Minibinder variants against a Shewanella DUF6950 protein

The target is a DUF6950 family protein from Shewanella, with this sequence: MSLAEFVAQNRATSFSWGEHDCCLLAANWLMANGYDDLAIEFRGHYSSELGAMRAIRRAGFASIAELLEAKLGQATPPLLLRRGAVVLLDTPEGDAVGMYQGSDCFALATYGLVAYPKTNIKMGWNV

The binder is a 64-residue miniprotein that starts from this sequence: MVKNVDGYEIRIIPKDGFLDTYITPEENAGNPEAAAALFSSKADRMTEQRALEIAKKFVAALRQ

Predicted structure:
């Protein structure tokens, strides 16, 4: 399944912490690419932004970046990122997890699906 | 809705059950393909006024 098809299938699903958020959308994308559910210990276990942050810290990670490195390994060099890579994005609301489409990146925010410029990428992992 | 804020055009368009907000540099106003950022919200969970408020935060971030 292409990233575009995946995004289209998920566009109408409402944002919900612990059910459908930027991290869980990325985990679902990874499962579509043959990964186990890397968010299994978090899914359904929080219902707010604060709850998500506490869950990450309870699992032993100081940040989303640390969590992603633990789950996905060493970040891919930025020039080698391909369409479908999971990316950590610098956004007006802080760090967000998204997917690289080439000229932009998609990430799910509380107010909808956002397309950010690729210049917002802090780190990425080919998947 | 169309507003100009701090060198950006904010264009908010209802489409197919969504409210799509485009944030475009003023020199490319009227061209959504030149948008620096955009977001797509379900129309039953977003208002144009709220979308405008969110877009202004994007403009502030883009200016730094």
């Amino acid at each position: 399944m292409s990233l575009a098809e995946f995004v289209a299938q998920n566009r109408a699903t409402s944002f919900s912490w612990g059910e459908h958020d930027c991290c869980l959308l990325a985990a679902n994308w990874l499962m579509a690419n043959g990964y186990d559910d890397l968010a299994i210990e978090f899914r359904g276990h929080y219902s707010s932004e604060l709850g998500a942050m506490r869950a990450i810290r309870r699992a032993g990670f100081a940040s989303i970046a640390e969590l992603l490195e633990a789950k996905l390994g060493q970040a891919t060099p930025p020039l080698l990122l391909r369409r479908g890579a999971v990316v950590l994005l610098d956004t007006p609301e802080g760090d967000a997890v998204g997917m690289y489409q080439g000229s932009d990146c998609f990430a799910l925010a509380t107010y909808g699906l956002v397309a950010y410029p690729k210049t917002n990428i802090k780190m990425g992992w080919n998947v | 809705m169309v507003k100009n804020v701090d060198g950006y055009e904010i264009r908010i368009i209802p489409k197919d059950g969504f409210l799509d907000t485009y944030i475009t540099p003023e020199e490319n106003a009227g061209n959504p393909e030149a948008a620096a950022a955009l977001f797509s919200s379900k129309a039953d969970r977003m208002t144009e006024q709220r979308a405008l408020e969110i877009a202004k935060k994007f403009v502030a971030a883009l200016r730094q």

The site centres on a target strand running from Gly112 to Pro117, which pairs with the binder's fourth strand. Around it lie the target's helical Arg11 and its loop residues Ala12, Ser14, Pro92, Glu93 and Tyr111. All structures and outcomes here are computed, with nothing measured in a laboratory. Each trial edits the working design, the best variant so far, and is compared with it.

Trial 1 is p.Ser41Pro, in the binder's fourth strand, where serine hydrogen-bonds to the backbone of target Tyr111. The modelled interface deteriorates, and the edit is dropped. No reliable pose emerges, but proline lacks the hydroxyl and may also distort the strand.

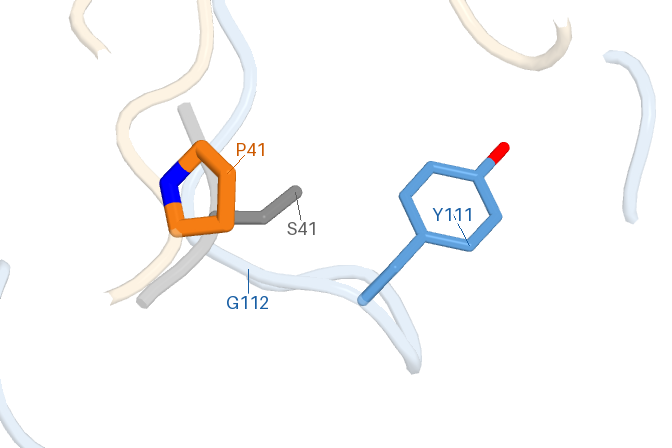
Binder edit p.Ser41Pro beside target Tyr111 and Gly112, with the old side chain gray, the new one orange and target residues blue. Dashes in these pictures mark polar contacts in a single prediction; only those that persist from model to model count as bonds in the text.

Trial 2 is p.Phe18Tyr + p.Ile54Met. Phe18, on the binder's third strand, rests against target Arg11 and Ala12, while Ile54, on its helix, meets target Tyr111. The pair is predicted to destabilize the complex and is set aside. The variant cannot be placed with confidence, and neither edit can be blamed alone.

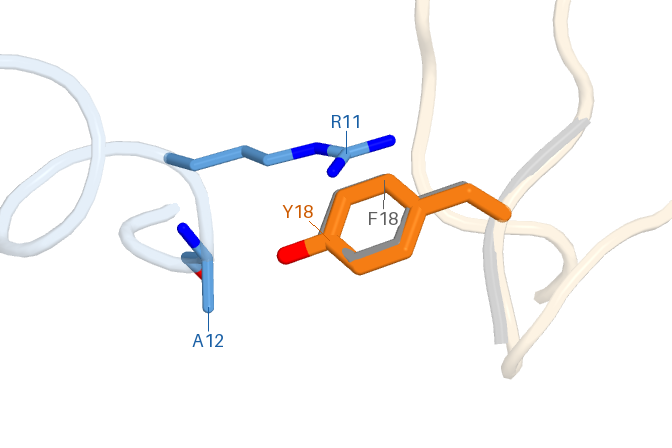
Edit p.Phe18Tyr, laid onto the earlier design's pose, with target Arg11 and Ala12.

Trial 3 is p.Ser40Thr. This fourth-strand serine hydrogen-bonds to target Arg11 and pairs backbone to backbone with target Leu113. The modelled interface deteriorates, so serine stays. The new pose is uncertain, though threonine's added methyl, branching close to the backbone, may fit poorly here.

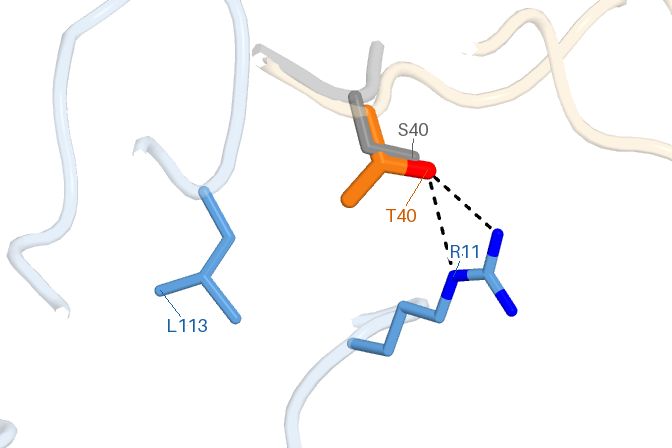
Edit p.Ser40Thr with target Arg11 and Leu113.

Trial 4, p.Ile54Phe + p.Phe58Leu, alters the binder's helix. Ile54 touches target Tyr111, and Phe58 sits among target Pro92, Tyr111, Val114 and Tyr116. The combination is predicted to destabilize the complex and is not kept. Without a dependable pose, contacts cannot explain the result.

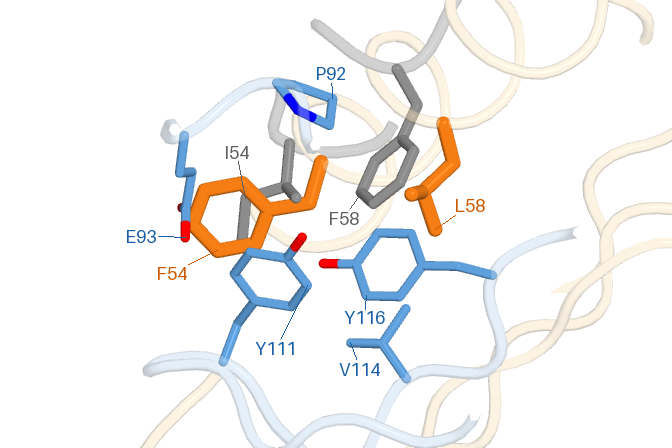
Edits p.Ile54Phe + p.Phe58Leu with target Pro92, Glu93, Tyr111, Val114 and Tyr116.

Trial 5 is p.Phe58His, replacing the same ring amid target Pro92, Tyr111, Val114 and Tyr116. The modelled interface improves greatly, and this becomes the working design. His58 gives up Val114 but still lies against Pro92 and Tyr116, and now hydrogen-bonds to Tyr111. Histidine probably suits this partly polar patch because it offers both a flat ring for packing and nitrogens for hydrogen bonding.

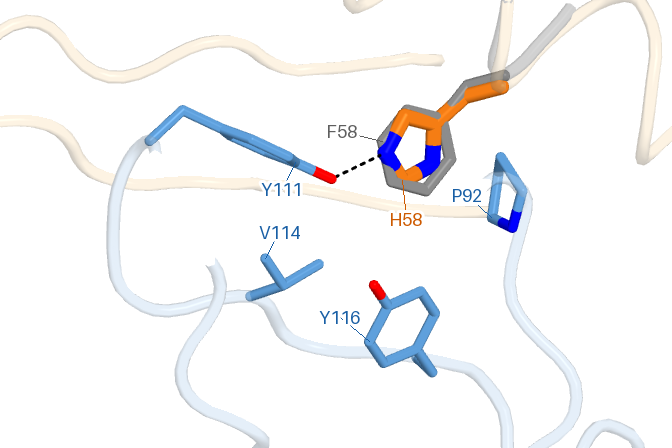
Edit p.Phe58His with target Pro92, Tyr111, Val114 and Tyr116.

Trial 6 is p.Lys57Asp, at a helix position that only grazes target Pro92. The edit is predicted to destabilize the complex and is discarded. Asp57 makes no lasting target contact. So faint a loss explains little, and aspartate's low preference for helices may matter more.

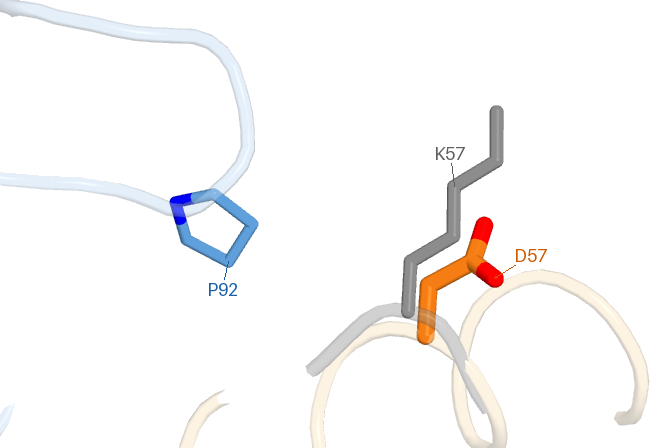
Edit p.Lys57Asp near target Pro92.

Trial 7, p.Arg45Glu, reverses the charge of a binder loop residue that hydrogen-bonds to target Ser14. The modelled interface improves, and the edit is carried forward. Glu45 bonds to the same serine, so the contacts alone do not explain the gain. A negative charge may sit more comfortably in a region that includes binder Lys42 and target Arg11.

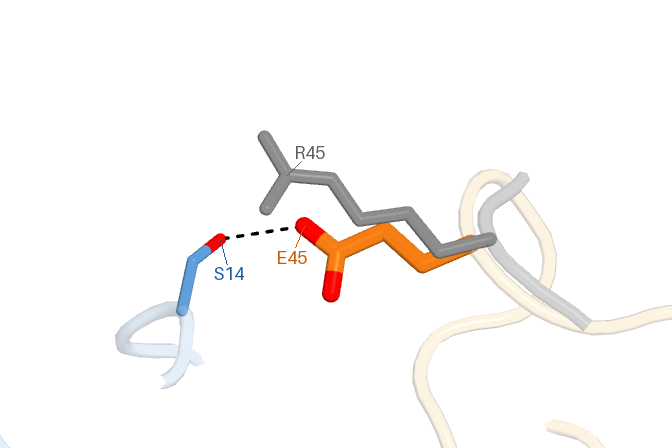
Edit p.Arg45Glu with target Ser14.

Trial 8 is p.Phe18Leu, changing the third-strand ring that lies against target Arg11 and Ala12. Phenylalanine stays, because the modelled interface deteriorates. Leu18 keeps Ala12 but loses Arg11, while binder Lys42 loses its hydrogen bond to the Ala12 backbone and settles against target Ser14. The broader ring probably covers the arginine in a way leucine cannot.

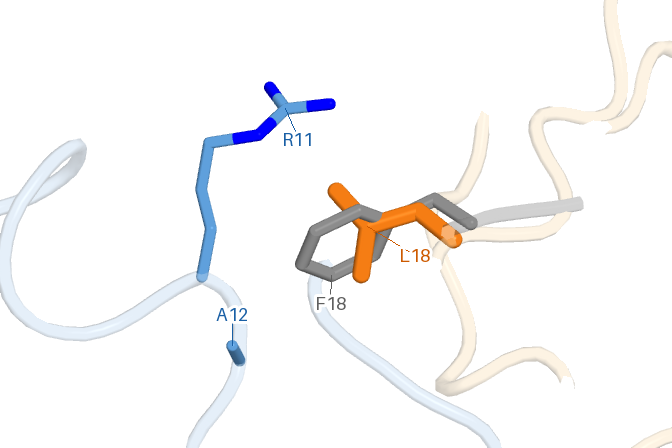
Edit p.Phe18Leu with target Arg11 and Ala12.

Trial 9 is p.Ile13Glu, on the binder's second strand, where isoleucine has no consistent target contact. The modelled interface is essentially unchanged, and the working design stands. Glutamate finds no steady partner either, as expected of a position away from the site.

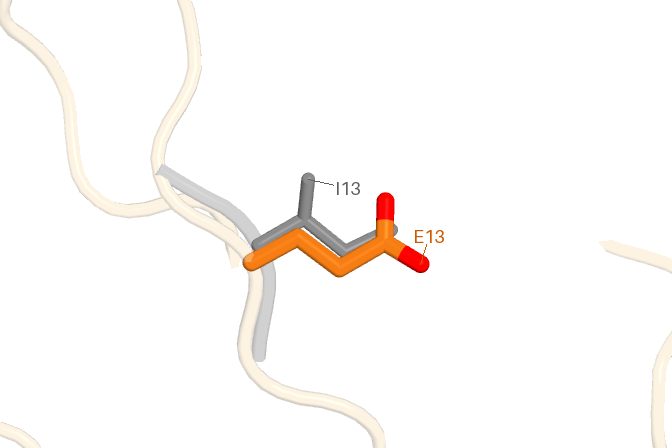
Edit p.Ile13Glu, with no target residue close enough to draw.

Trial 10 is p.Phe39Asp + p.Lys42Met, both on the fourth strand. Phe39 presses against target Tyr111 and Val114. Lys42 leans on target Ala12 and hydrogen-bonds to its backbone and to target Ser14. The pair is predicted to destabilize the complex severely and is dropped. No trustworthy pose results. Putting a charge against a largely nonpolar patch is a plausible cause, although methionine also removes lysine's amino group.

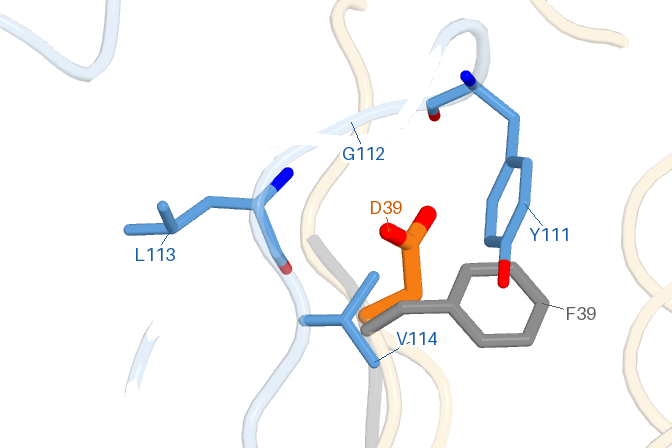
Edit p.Phe39Asp, laid onto the earlier design's pose, with target Tyr111, Gly112, Leu113 and Val114.

Trial 11, p.Ser40Ile, returns to the serine bonded to target Arg11 and Leu113. The modelled interface deteriorates, and the edit is left behind. Ile40 preserves the backbone pairing with Leu113 but trades the Arg11 hydrogen bond for packing, and binder Leu38 stops resting on target Ala115. Isoleucine and threonine both branch at the beta carbon, which suggests that shape matters here as well as polarity.

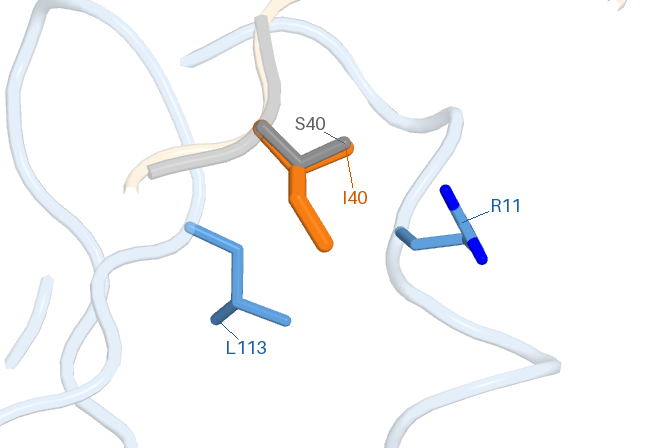
Edit p.Ser40Ile with target Arg11 and Leu113.

Trial 12 is p.Leu38Ser. This fourth-strand leucine lies against target Ala115 and shares a backbone hydrogen bond with it. The edit is predicted to stabilize the complex and joins the working design. Ser38 retains only the backbone bond. Leucine's packing appears dispensable, but no new contact accounts for the gain.

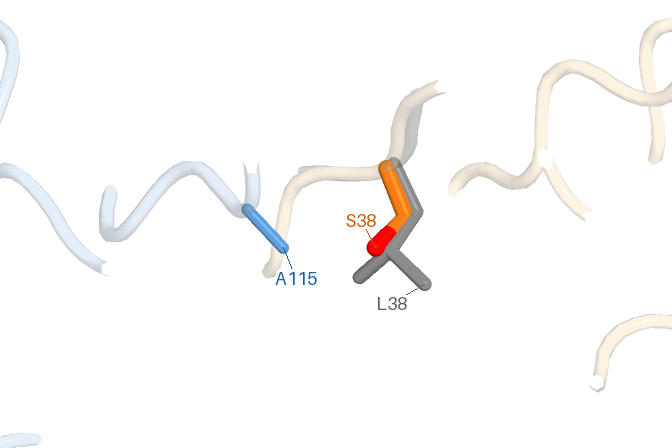
Edit p.Leu38Ser with target Ala115.

Trial 13 is p.Phe18Glu + p.Ser41Leu. Phe18 covers target Arg11 and Ala12, and Ser41 bonds to the backbone of target Tyr111. The modelled interface deteriorates sharply, and neither edit is kept. The binder's placement is uncertain. Losing the ring, the hydroxyl or both could be responsible, in keeping with the single edits at these positions.

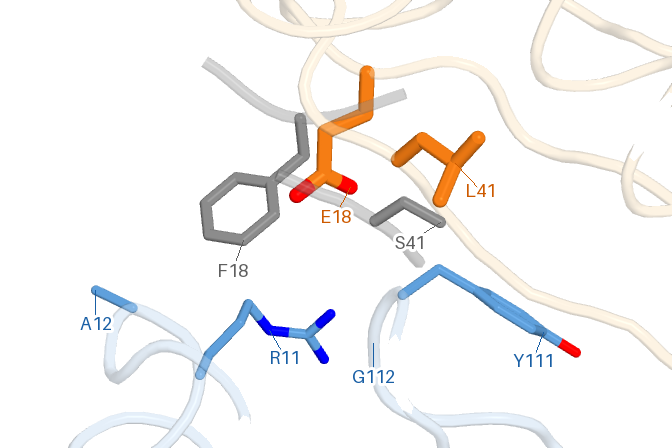
Edits p.Phe18Glu + p.Ser41Leu with target Arg11, Ala12, Tyr111 and Gly112.

Trial 14 is p.Lys3Glu + p.Ser40Glu. Lys3, on the first strand, has no regular target partner, whereas Ser40 bonds to target Arg11 and Leu113. Predicted stability stays about level, so the pair is not adopted. Glu3 remains out of steady contact. Glu40 keeps the backbone pairing and forms a salt bridge with Arg11, while binder Asp20 loses its own bridge to that arginine. One acid seems simply to take over from another.

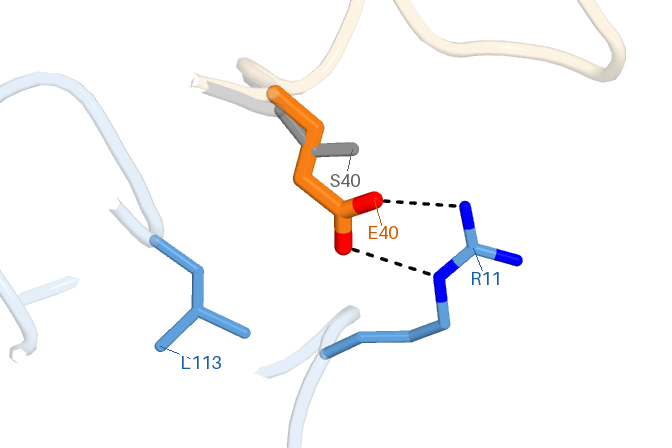
Edit p.Ser40Glu with target Arg11 and Leu113.

Trial 15 is p.Lys42Pro + p.Thr47Ser. Lys42 engages target Ala12 and Ser14, while the loop residue Thr47 has no persistent target contact. Together the edits are predicted to destabilize the complex greatly, and both are discarded. Pro42 loses lysine's hydrogen bonds and only brushes target Arg11 and Ala12, Ser47 gains no partner, and binder Ala37 comes to rest on target Tyr116. Proline in the pairing strand is the likelier cause, though it is not tested alone.

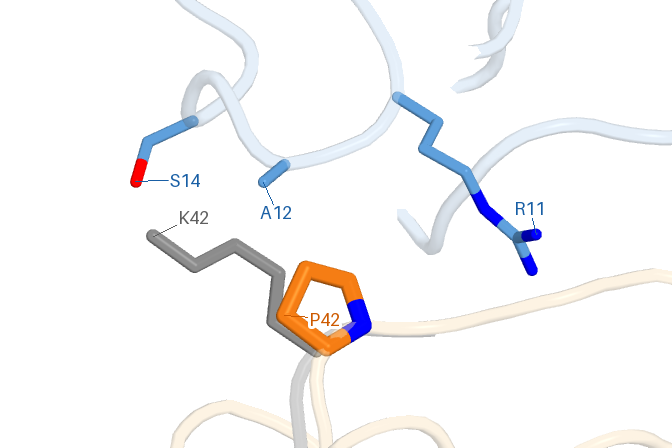
Edit p.Lys42Pro with target Arg11, Ala12 and Ser14.

Trial 16 is p.Ala37Val + p.Ile54Gln. Ala37, on the fourth strand, just reaches target Ala115, and the helix residue Ile54 lies against target Tyr111. The modelled interface improves, and both edits are carried forward. Val37 lightly skims target Val114 through Pro117. Gln54 still rests on Tyr111 and adds hydrogen bonds to it and to target Glu93, while binder Asp20 loses its salt bridge with target Arg11. Glutamine's amide plausibly suits these polar neighbours, but the credit belongs to the pair.

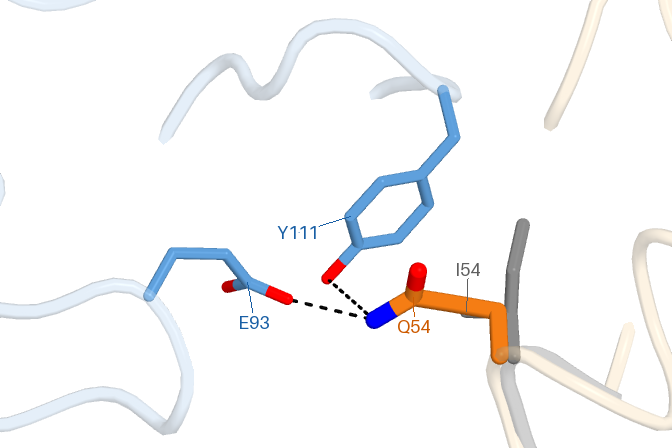
Edit p.Ile54Gln with target Glu93 and Tyr111.

Trial 17 is p.Asp20Asn, at a third-strand position now only in glancing contact with target Arg11. The modelled interface holds steady, and aspartate remains. Asn20 touches the arginine just as lightly, suggesting that the charge contributes little in this design.

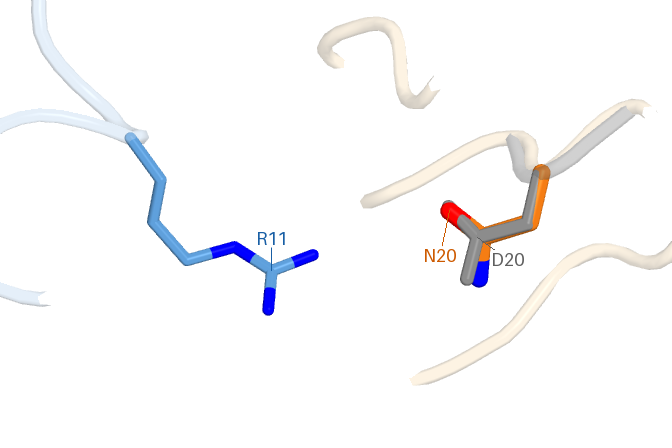
Edit p.Asp20Asn near target Arg11.

Trial 18 is p.Lys42Leu, replacing the lysine that hydrogen-bonds to target Ala12 and Ser14. Predicted stability is about the same, and the working design is retained. Leu42 nestles against both residues without those bonds, and binder Asp20 regains its salt bridge with target Arg11. These gains may offset the losses. Tolerance of leucine also hints that Asp39, more than Met42, is the difficulty in trial 10.

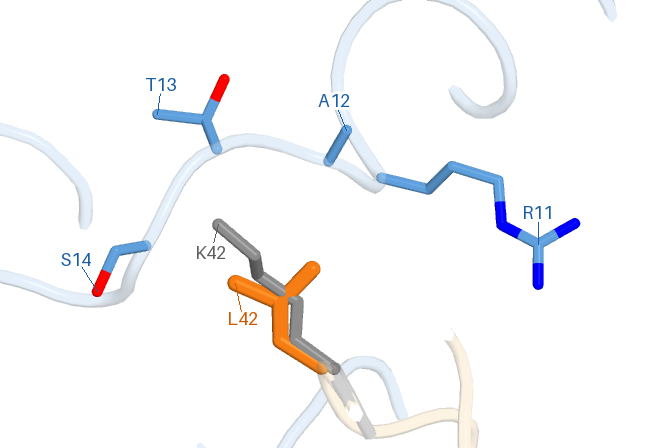
Edit p.Lys42Leu with target Arg11, Ala12, Thr13 and Ser14.

The best design overall comes from trial 16 and carries p.Ala37Val + p.Leu38Ser + p.Arg45Glu + p.Ile54Gln + p.Phe58His. Its modelled interface improves greatly on the start and is predicted with confidence. Its sequence is: MVKNVDGYEIRIIPKDGFLDTYITPEENAGNPEAAAVSFSSKADEMTEQRALEQAKKHVAALRQ

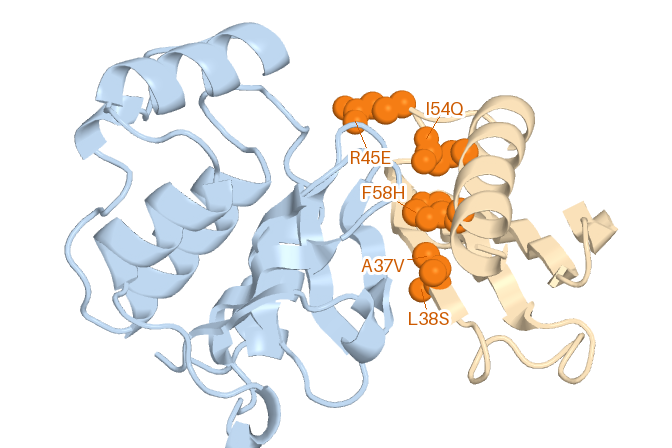
The whole final complex, with the target pale blue, the binder pale orange and side chains that differ from the start as orange spheres.

Against this target, the predictions favor a binder strand whose backbone pairs with target Ala115 and Leu113 through positions 38 and 40. Serine does better than leucine at 38 and also suits 40 and 41, where it hydrogen-bonds to target Arg11 and Tyr111 respectively. The favored design keeps phenylalanine at 18, over target Arg11 and Ala12, and at 39, against target Tyr111 and Val114, though 39 is never changed alone. Near target Ser14, binder position 42 accepts lysine or leucine, and 45 prefers glutamate to arginine.

On the binder's helix, the predictions favor side chains that both pack and hydrogen-bond around target Tyr111: most clearly histidine at 58, and also glutamine at 54, tested only together with Val37. They disfavor proline in the pairing strand, beta-branched residues at 40, leucine at 18, aspartate at 57 and, on the evidence of paired edits, acidic residues in place of the rings at 18 and 39.